# Mutations in a nanobody against a Nitrospirota surface-adhesin protein E-like domain

The target is the surface-adhesin protein E-like domain-containing protein from Nitrospirota.

Target sequence: MLGNKPGLCLLVASLGMLHGVAWAEWMAIDAQFQSHPLQTAYIDPGTIRREGNLVVLSAVIDWKTMQGGRTPTRFYSTKMTKQFDCVEKRVRTLAATDYDHHMGTGEVIGGGVPASEGHWVTIAPGTLNQGLWETACRKG

Starting nanobody, numbered sequentially along the chain: QVQLQESGGGLVQAGGSLRLSCAASGSLSRVYSMTWYRQAPGKQREWVATMLGNGGTYYASSVEGRFTLSRDNAKNTVYLQMNSLKPEDTAVYYCNLLNVFGEYWGQGTQVTVSS

The two are predicted to dock like this:
Amino acid sequence: MLGNKPGLCLLVASLGMLHGVAWAEWMAIDAQFQSHPLQTAYIDPGTIRREGNLVVLSAVIDWKTMQGGRTPTRFYSTKMTKQFDCVEKRVRTLAATDYDHHMGTGEVIGGGVPASEGHWVTIAPGTLNQGLWETACRKG
Amino acid sequence: QVQLQESGGGLVQAGGSLRLSCAASGSLSRVYSMTWYRQAPGKQREWVATMLGNGGTYYASSVEGRFTLSRDNAKNTVYLQMNSLKPEDTAVYYCNLLNVFGEYWGQGTQVTVSS
Repeated sequence: MLGNKPGLCLLVASLGMLHGVAWAEWMAIDAQFQSHPLQTAYIDPGTIRREGNLVVLSAVIDWKTMQGGRTPTRFYSTKMTKQFDCVEKRVRTLAATDYDHHMGTGEVIGGGVPASEGHWVTIAPGTLNQGLWETACRKG
Repeated sequence: QVQLQESGGGLVQAGGSLRLSCAASGSLSRVYSMTWYRQAPGKQREWVATMLGNGGTYYASSVEGRFTLSRDNAKNTVYLQMNSLKPEDTAVYYCNLLNVFGEYWGQGTQVTVSS
């Protein structure tokens, strides 16, 4: 009877090697768009989908401090699905979900986009959305 | 869209006080933060203070103990009470709002502290 076989450690390493792209997917947006000390924004390049001038992607805002109330209502990250219009330079948020752990992990605390979900917002210079748009639209 | 209107800037002697206001209107769902930045002539914009959606307040070390955030949720307005003002607090103060739709900036309000 073999209790703690090295195979458990190998399985963890094998899973890491097998799914390396998944846990390495988050890419920080350009530092010039990261001017707020309590948060960091990331994009998942593997989620980028292009249909003509429209691009959809997943992003996460990782909060350095607690958002929301005390447990169980506290959260530390917000994962968003955003759609960009690369010609009109506009963005809309299709979904947003708050997670109780960093980087869009753990349990869902809150979610949904309000009644005006999907309305287009102009992308202003120096903003978080410009940082996301640069990746989505190849700095067009 | 979100509109931000700053007010309350002006000229004040060192040691004095001012209260800045940032009134928000428009698509205000799921506000994550409202933040004050400032920019002095010839300098980079710097973070001053943030109020998170949960009401938590955070301050740059240069202003902590002198500046206080508060809000009026009925008016969608955040206030920055600035006490014990110093000449180095002279800057244009900008309000920033981050919500589920994006990041928004006001036009700024000038604060000038004379020695």

All structures and outcomes here are predictions from a structural model, not experimental measurements.

Design 1. L98->H and E103->N, applied to the nanobody's CDR3, yield a much looser predicted binder than the starting reference. L98 rests against target W63, whereas the more polar histidine only grazes it and its neighbours. N103 touches target T127 but lacks the glutamate's hydrogen bond to the target L128 backbone. The nanobody shifts, and its T35 and T50 lose their hydrogen bonds to target H36.

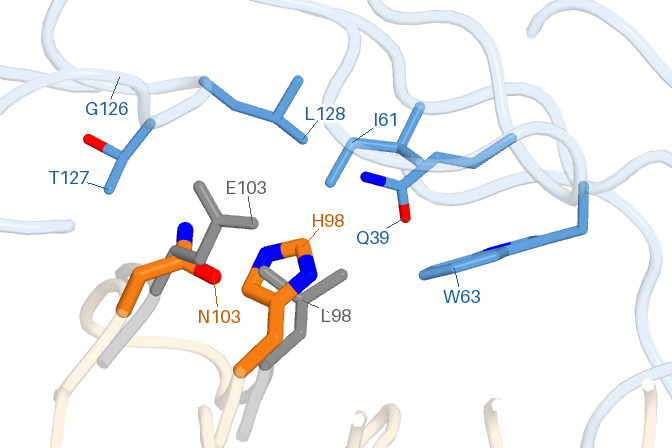
L98->H and E103->N near target W63, T127 and L128, with old side chains gray, new ones orange and target residues blue. Throughout, dashed lines are the polar contacts of just the one model drawn; only those that persist from model to model count as bonds in the text.

Design 2. Predicted affinity following G56->A and E103->D increases. Position 56, in CDR2, makes no steady contact either way. D103 keeps the hydrogen bond to the target L128 backbone and also lies against T127 and L128, so the shorter acid probably fits better, although the alanine may contribute. Both mutations enter the reference.

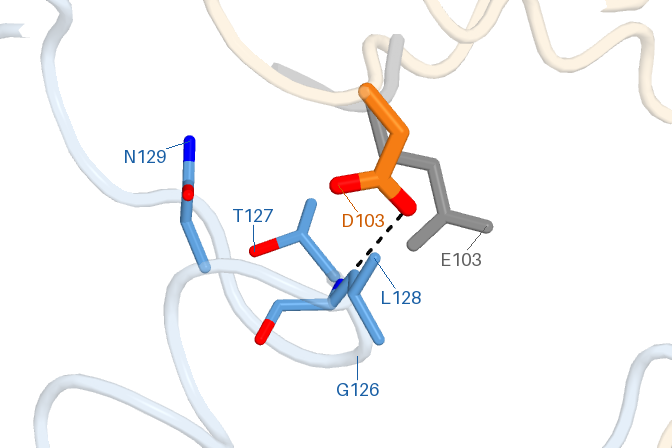
E103->D beside target G126, T127, L128 and N129.

Design 3. For N54->R and G102->D, the prediction is that binding is sharply down. R54 preserves the asparagine's hydrogen bond to the target M66 backbone. G102 skims target K82 and N129, while the aspartate finds no stable partner. Nearby, binder V100 loses its backbone hydrogen bond to target T93 as F101 gains one, suggesting that CDR3 rearranges unfavorably.

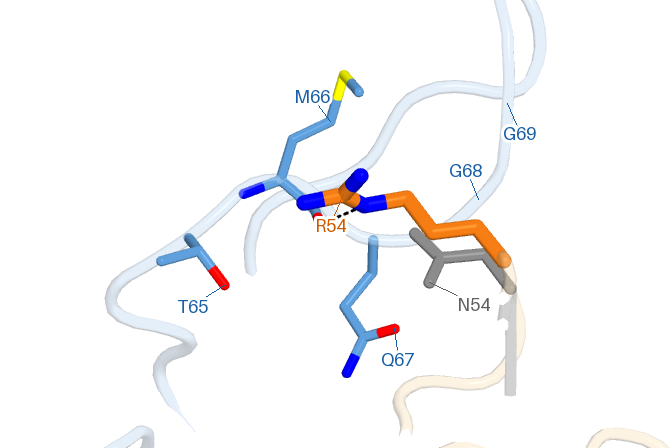
N54->R beside target M66, Q67 and G68.

Design 4. V100->P and Y104->T yield a much looser binder in the model. Proline has no amide hydrogen, which may explain the loss of V100's backbone hydrogen bond to target T93. Threonine gives up the tyrosine's contact with target V121. Either loss could matter.

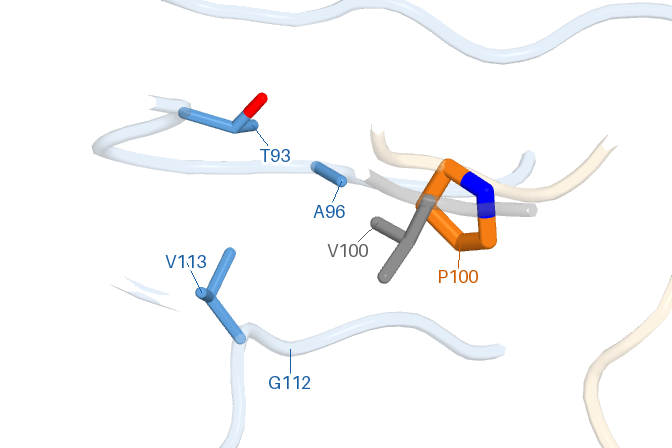
V100->P near target T93, A96 and V113.

Design 5. Computed affinity following R30->Q and Y58->S decreases. R30, in CDR1, forms a salt bridge with target D98 and hydrogen bonds to the target backbone at A96 and G112; neutral glutamine keeps none of these. In CDR2, serine retains the tyrosine's contact with target L38 but not T65. Lost charge and lost surface are both plausible costs.

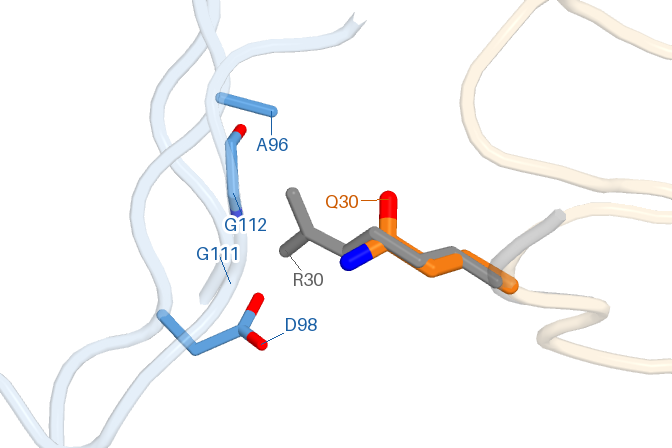
R30->Q near target A96, D98 and G112.

Design 6. The call for Y32->I and D103->L is that predicted binding is far down. In the reference, Y32 of CDR1 sits against target W63 and F75 and hydrogen bonds to target Q67 and D98, while D103 holds the target L128 backbone. Aliphatic side chains cannot make hydrogen bonds, but the model cannot place this design reliably, so its new contacts are unknown.

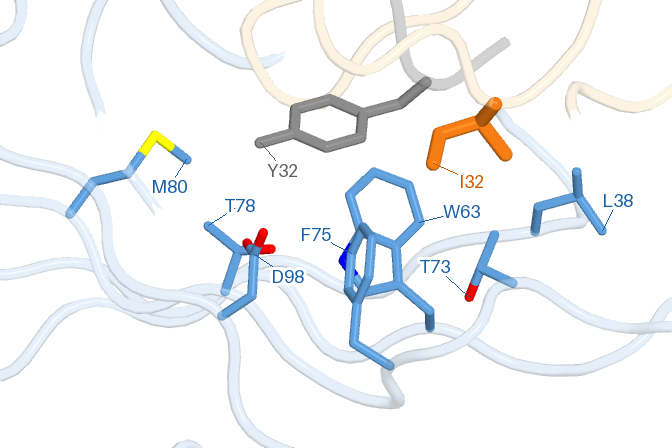
Y32->I with target W63, F75 and D98.

Design 7. L98->F and D103->E yield a binder predicted to match the reference, which stays unchanged. Phenylalanine extends the leucine's contact with target W63 to Q39, I61, M80 and L128. Glutamate, however, only brushes the target around T127 and L128, where aspartate is firmly seated. A gain at one position may cancel a loss at the other.

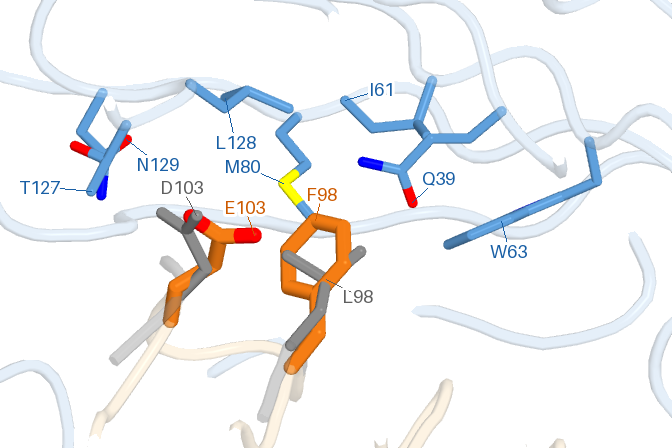
L98->F and D103->E among target I61, W63, T127 and L128.

Design 8. Modelled affinity following V100->A and F101->L is maintained, and neither mutation is kept. The backbone hydrogen bond to target T93 passes from binder position 100 to 101. F101's contacts with target P114 and N129 disappear, as do D103's with target T127 and L128. New packing elsewhere, including binder Y32 against target T78 and D98, may compensate.

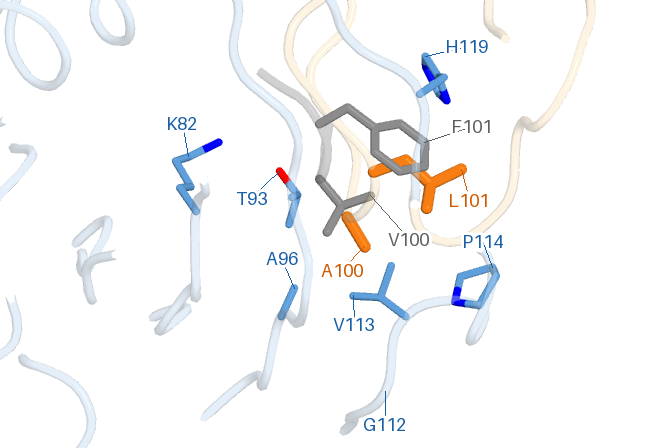
V100->A and F101->L near target T93, A96 and P114.

Design 9. With Y32->K and F101->T, binding is predicted to fall steeply. The mutations remove the rings that meet target W63 and F75 from CDR1 and target P114 from CDR3. A charged chain and a small polar group are probably poor substitutes, though no dependable binding mode emerges to show this.

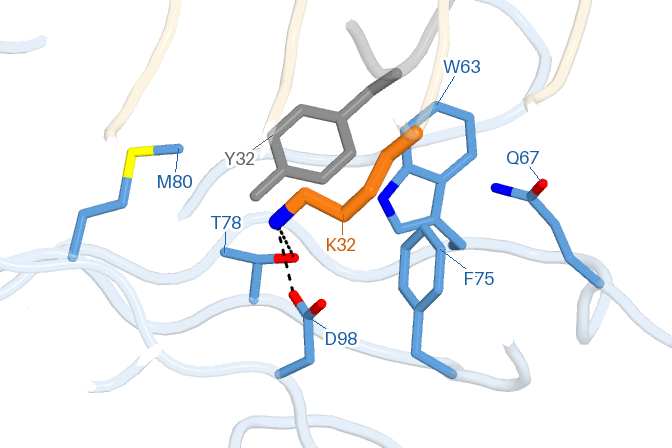
Y32->K with target W63, F75 and D98.

Design 10. T35->L and G102->H yield a far weaker predicted binder. Leucine in CDR1 still touches target H36 but cannot hydrogen bond to it as threonine does. Histidine adds hydrogen bonds to target E117 and N129, yet the nanobody moves, and its R30 and Y32 lose hydrogen bonds to target A96 and Q67, respectively. The new contacts seem to come at the expense of the overall fit.

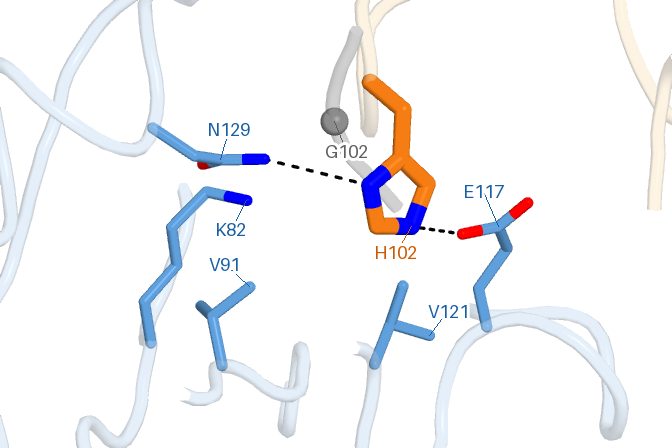
G102->H near target E117, V121 and N129.

Design 11. Expected affinity following R30->Y and D103->Y decreases greatly. Tyrosine cannot reproduce the arginine's salt bridge to target D98, and it is much bulkier than the aspartate beside target T127 and L128. The complex is too uncertain to show which matters more.

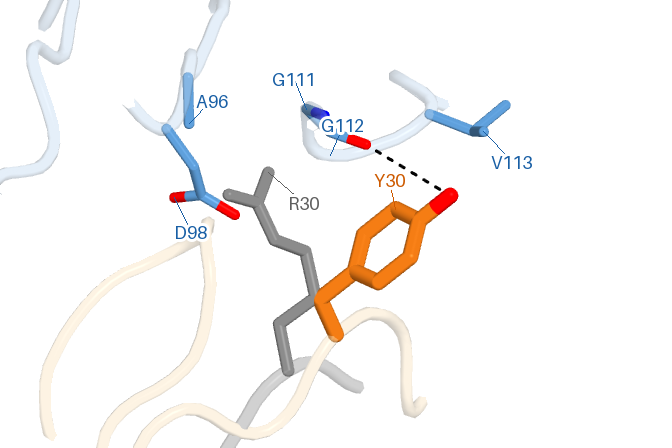
R30->Y with target A96, D98 and G112.

Design 12. For G53->R and L98->E, predicted binding is down. Position 53, in CDR2, hardly reaches target Q67 with either residue. E98 trades the leucine's packing against target W63 for a hydrogen bond to target Q39, probably too little reward for putting a charge in a largely hydrophobic site.

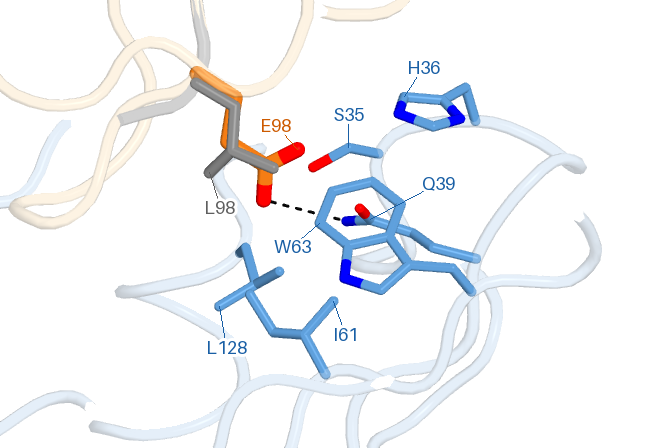
L98->E near target Q39, I61 and W63.

Design 13. Y32->R and T35->V yield a much looser modelled binder. R32 keeps the tyrosine's contact with target F75 but leaves W63, and it forms a salt bridge with target D98 while binder R30 loses its own. Valine still touches target H36 but lacks the hydroxyl that bonds to it. The nanobody shifts, apparently having only moved a salt bridge while giving up other anchors.

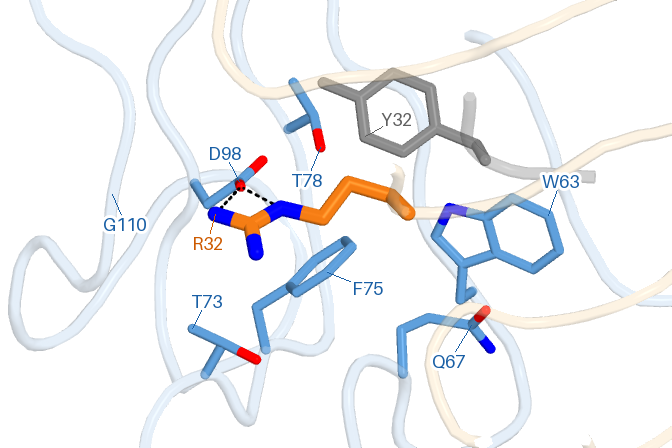
Y32->R near target W63, F75 and D98.

Design 14. Predicted affinity following L52->F and L98->F increases. In CDR2, F52 adds target L38 and W63 to the leucine's contact with Q67. F98 reaches beyond target W63 to Q39, I61 and L128. The larger rings probably fill the space around target W63 better, though their separate contributions are unresolved. Both enter the reference.

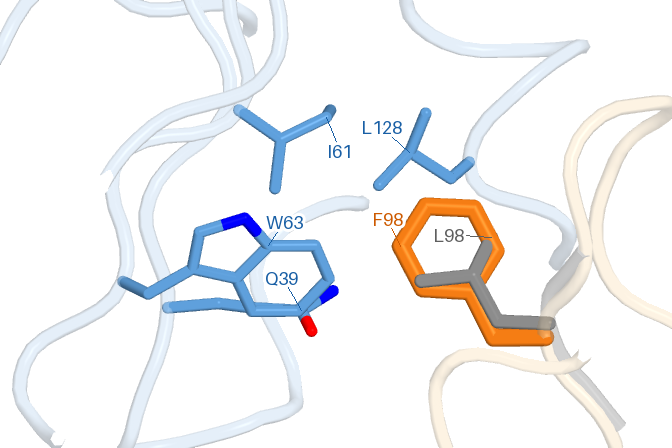
L98->F among target Q39, I61, W63 and L128.

Design 15. The call for Y58->T and F101->E is that computed binding is far down. T58 keeps target L38 but loses T65, and binder N54 loses its hydrogen bond to target M66. E101 makes backbone hydrogen bonds to target K82 and N129 and touches V121, but abandons the ring's contacts with target P114 and H119. Lost aromatic packing is a likely cause.

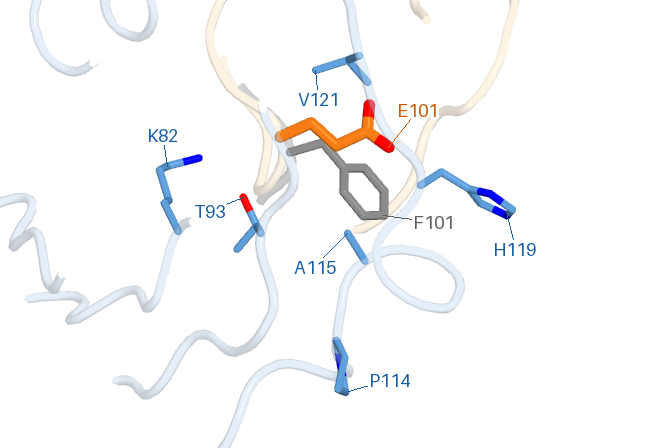
F101->E near target K82, P114, H119 and V121.

The best overall is design 14, which carries L52->F, G56->A, L98->F and E103->D. Its interface is modelled with confidence, and it is predicted to bind far better than the start.

Final sequence: QVQLQESGGGLVQAGGSLRLSCAASGSLSRVYSMTWYRQAPGKQREWVATMFGNGATYYASSVEGRFTLSRDNAKNTVYLQMNSLKPEDTAVYYCNLFNVFGDYWGQGTQVTVSS

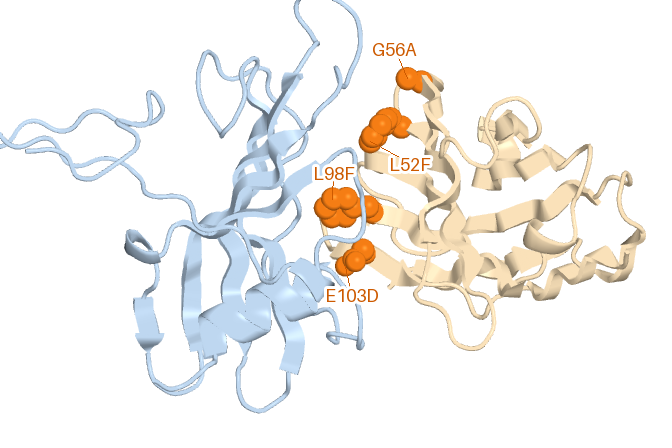
The whole final complex, with the target pale blue, the binder pale orange and side chains that differ from the start as orange spheres.

The predictions favor a binder that surrounds target W63 with aromatic rings, at positions 32, 52 and 98. Around this core they favor well-matched polar groups: arginine at 30 for target D98, threonine hydroxyls at 35 and 50 for target H36, and a short acid at 103 for the target backbone at L128 and N129. Binder Y58, F101 and Y104 add further packing, although leucine at 101 is tolerated alongside alanine at 100.

Because the mutations come in pairs, the warnings about single positions are tentative. The predictions disfavor replacing the binder's R30 or Y32, removing the hydroxyl at 35, shrinking Y58 or Y104, and putting polar or charged side chains at 98 or 101. They also disfavor proline at 100 and larger residues in place of G102, even when these make new contacts.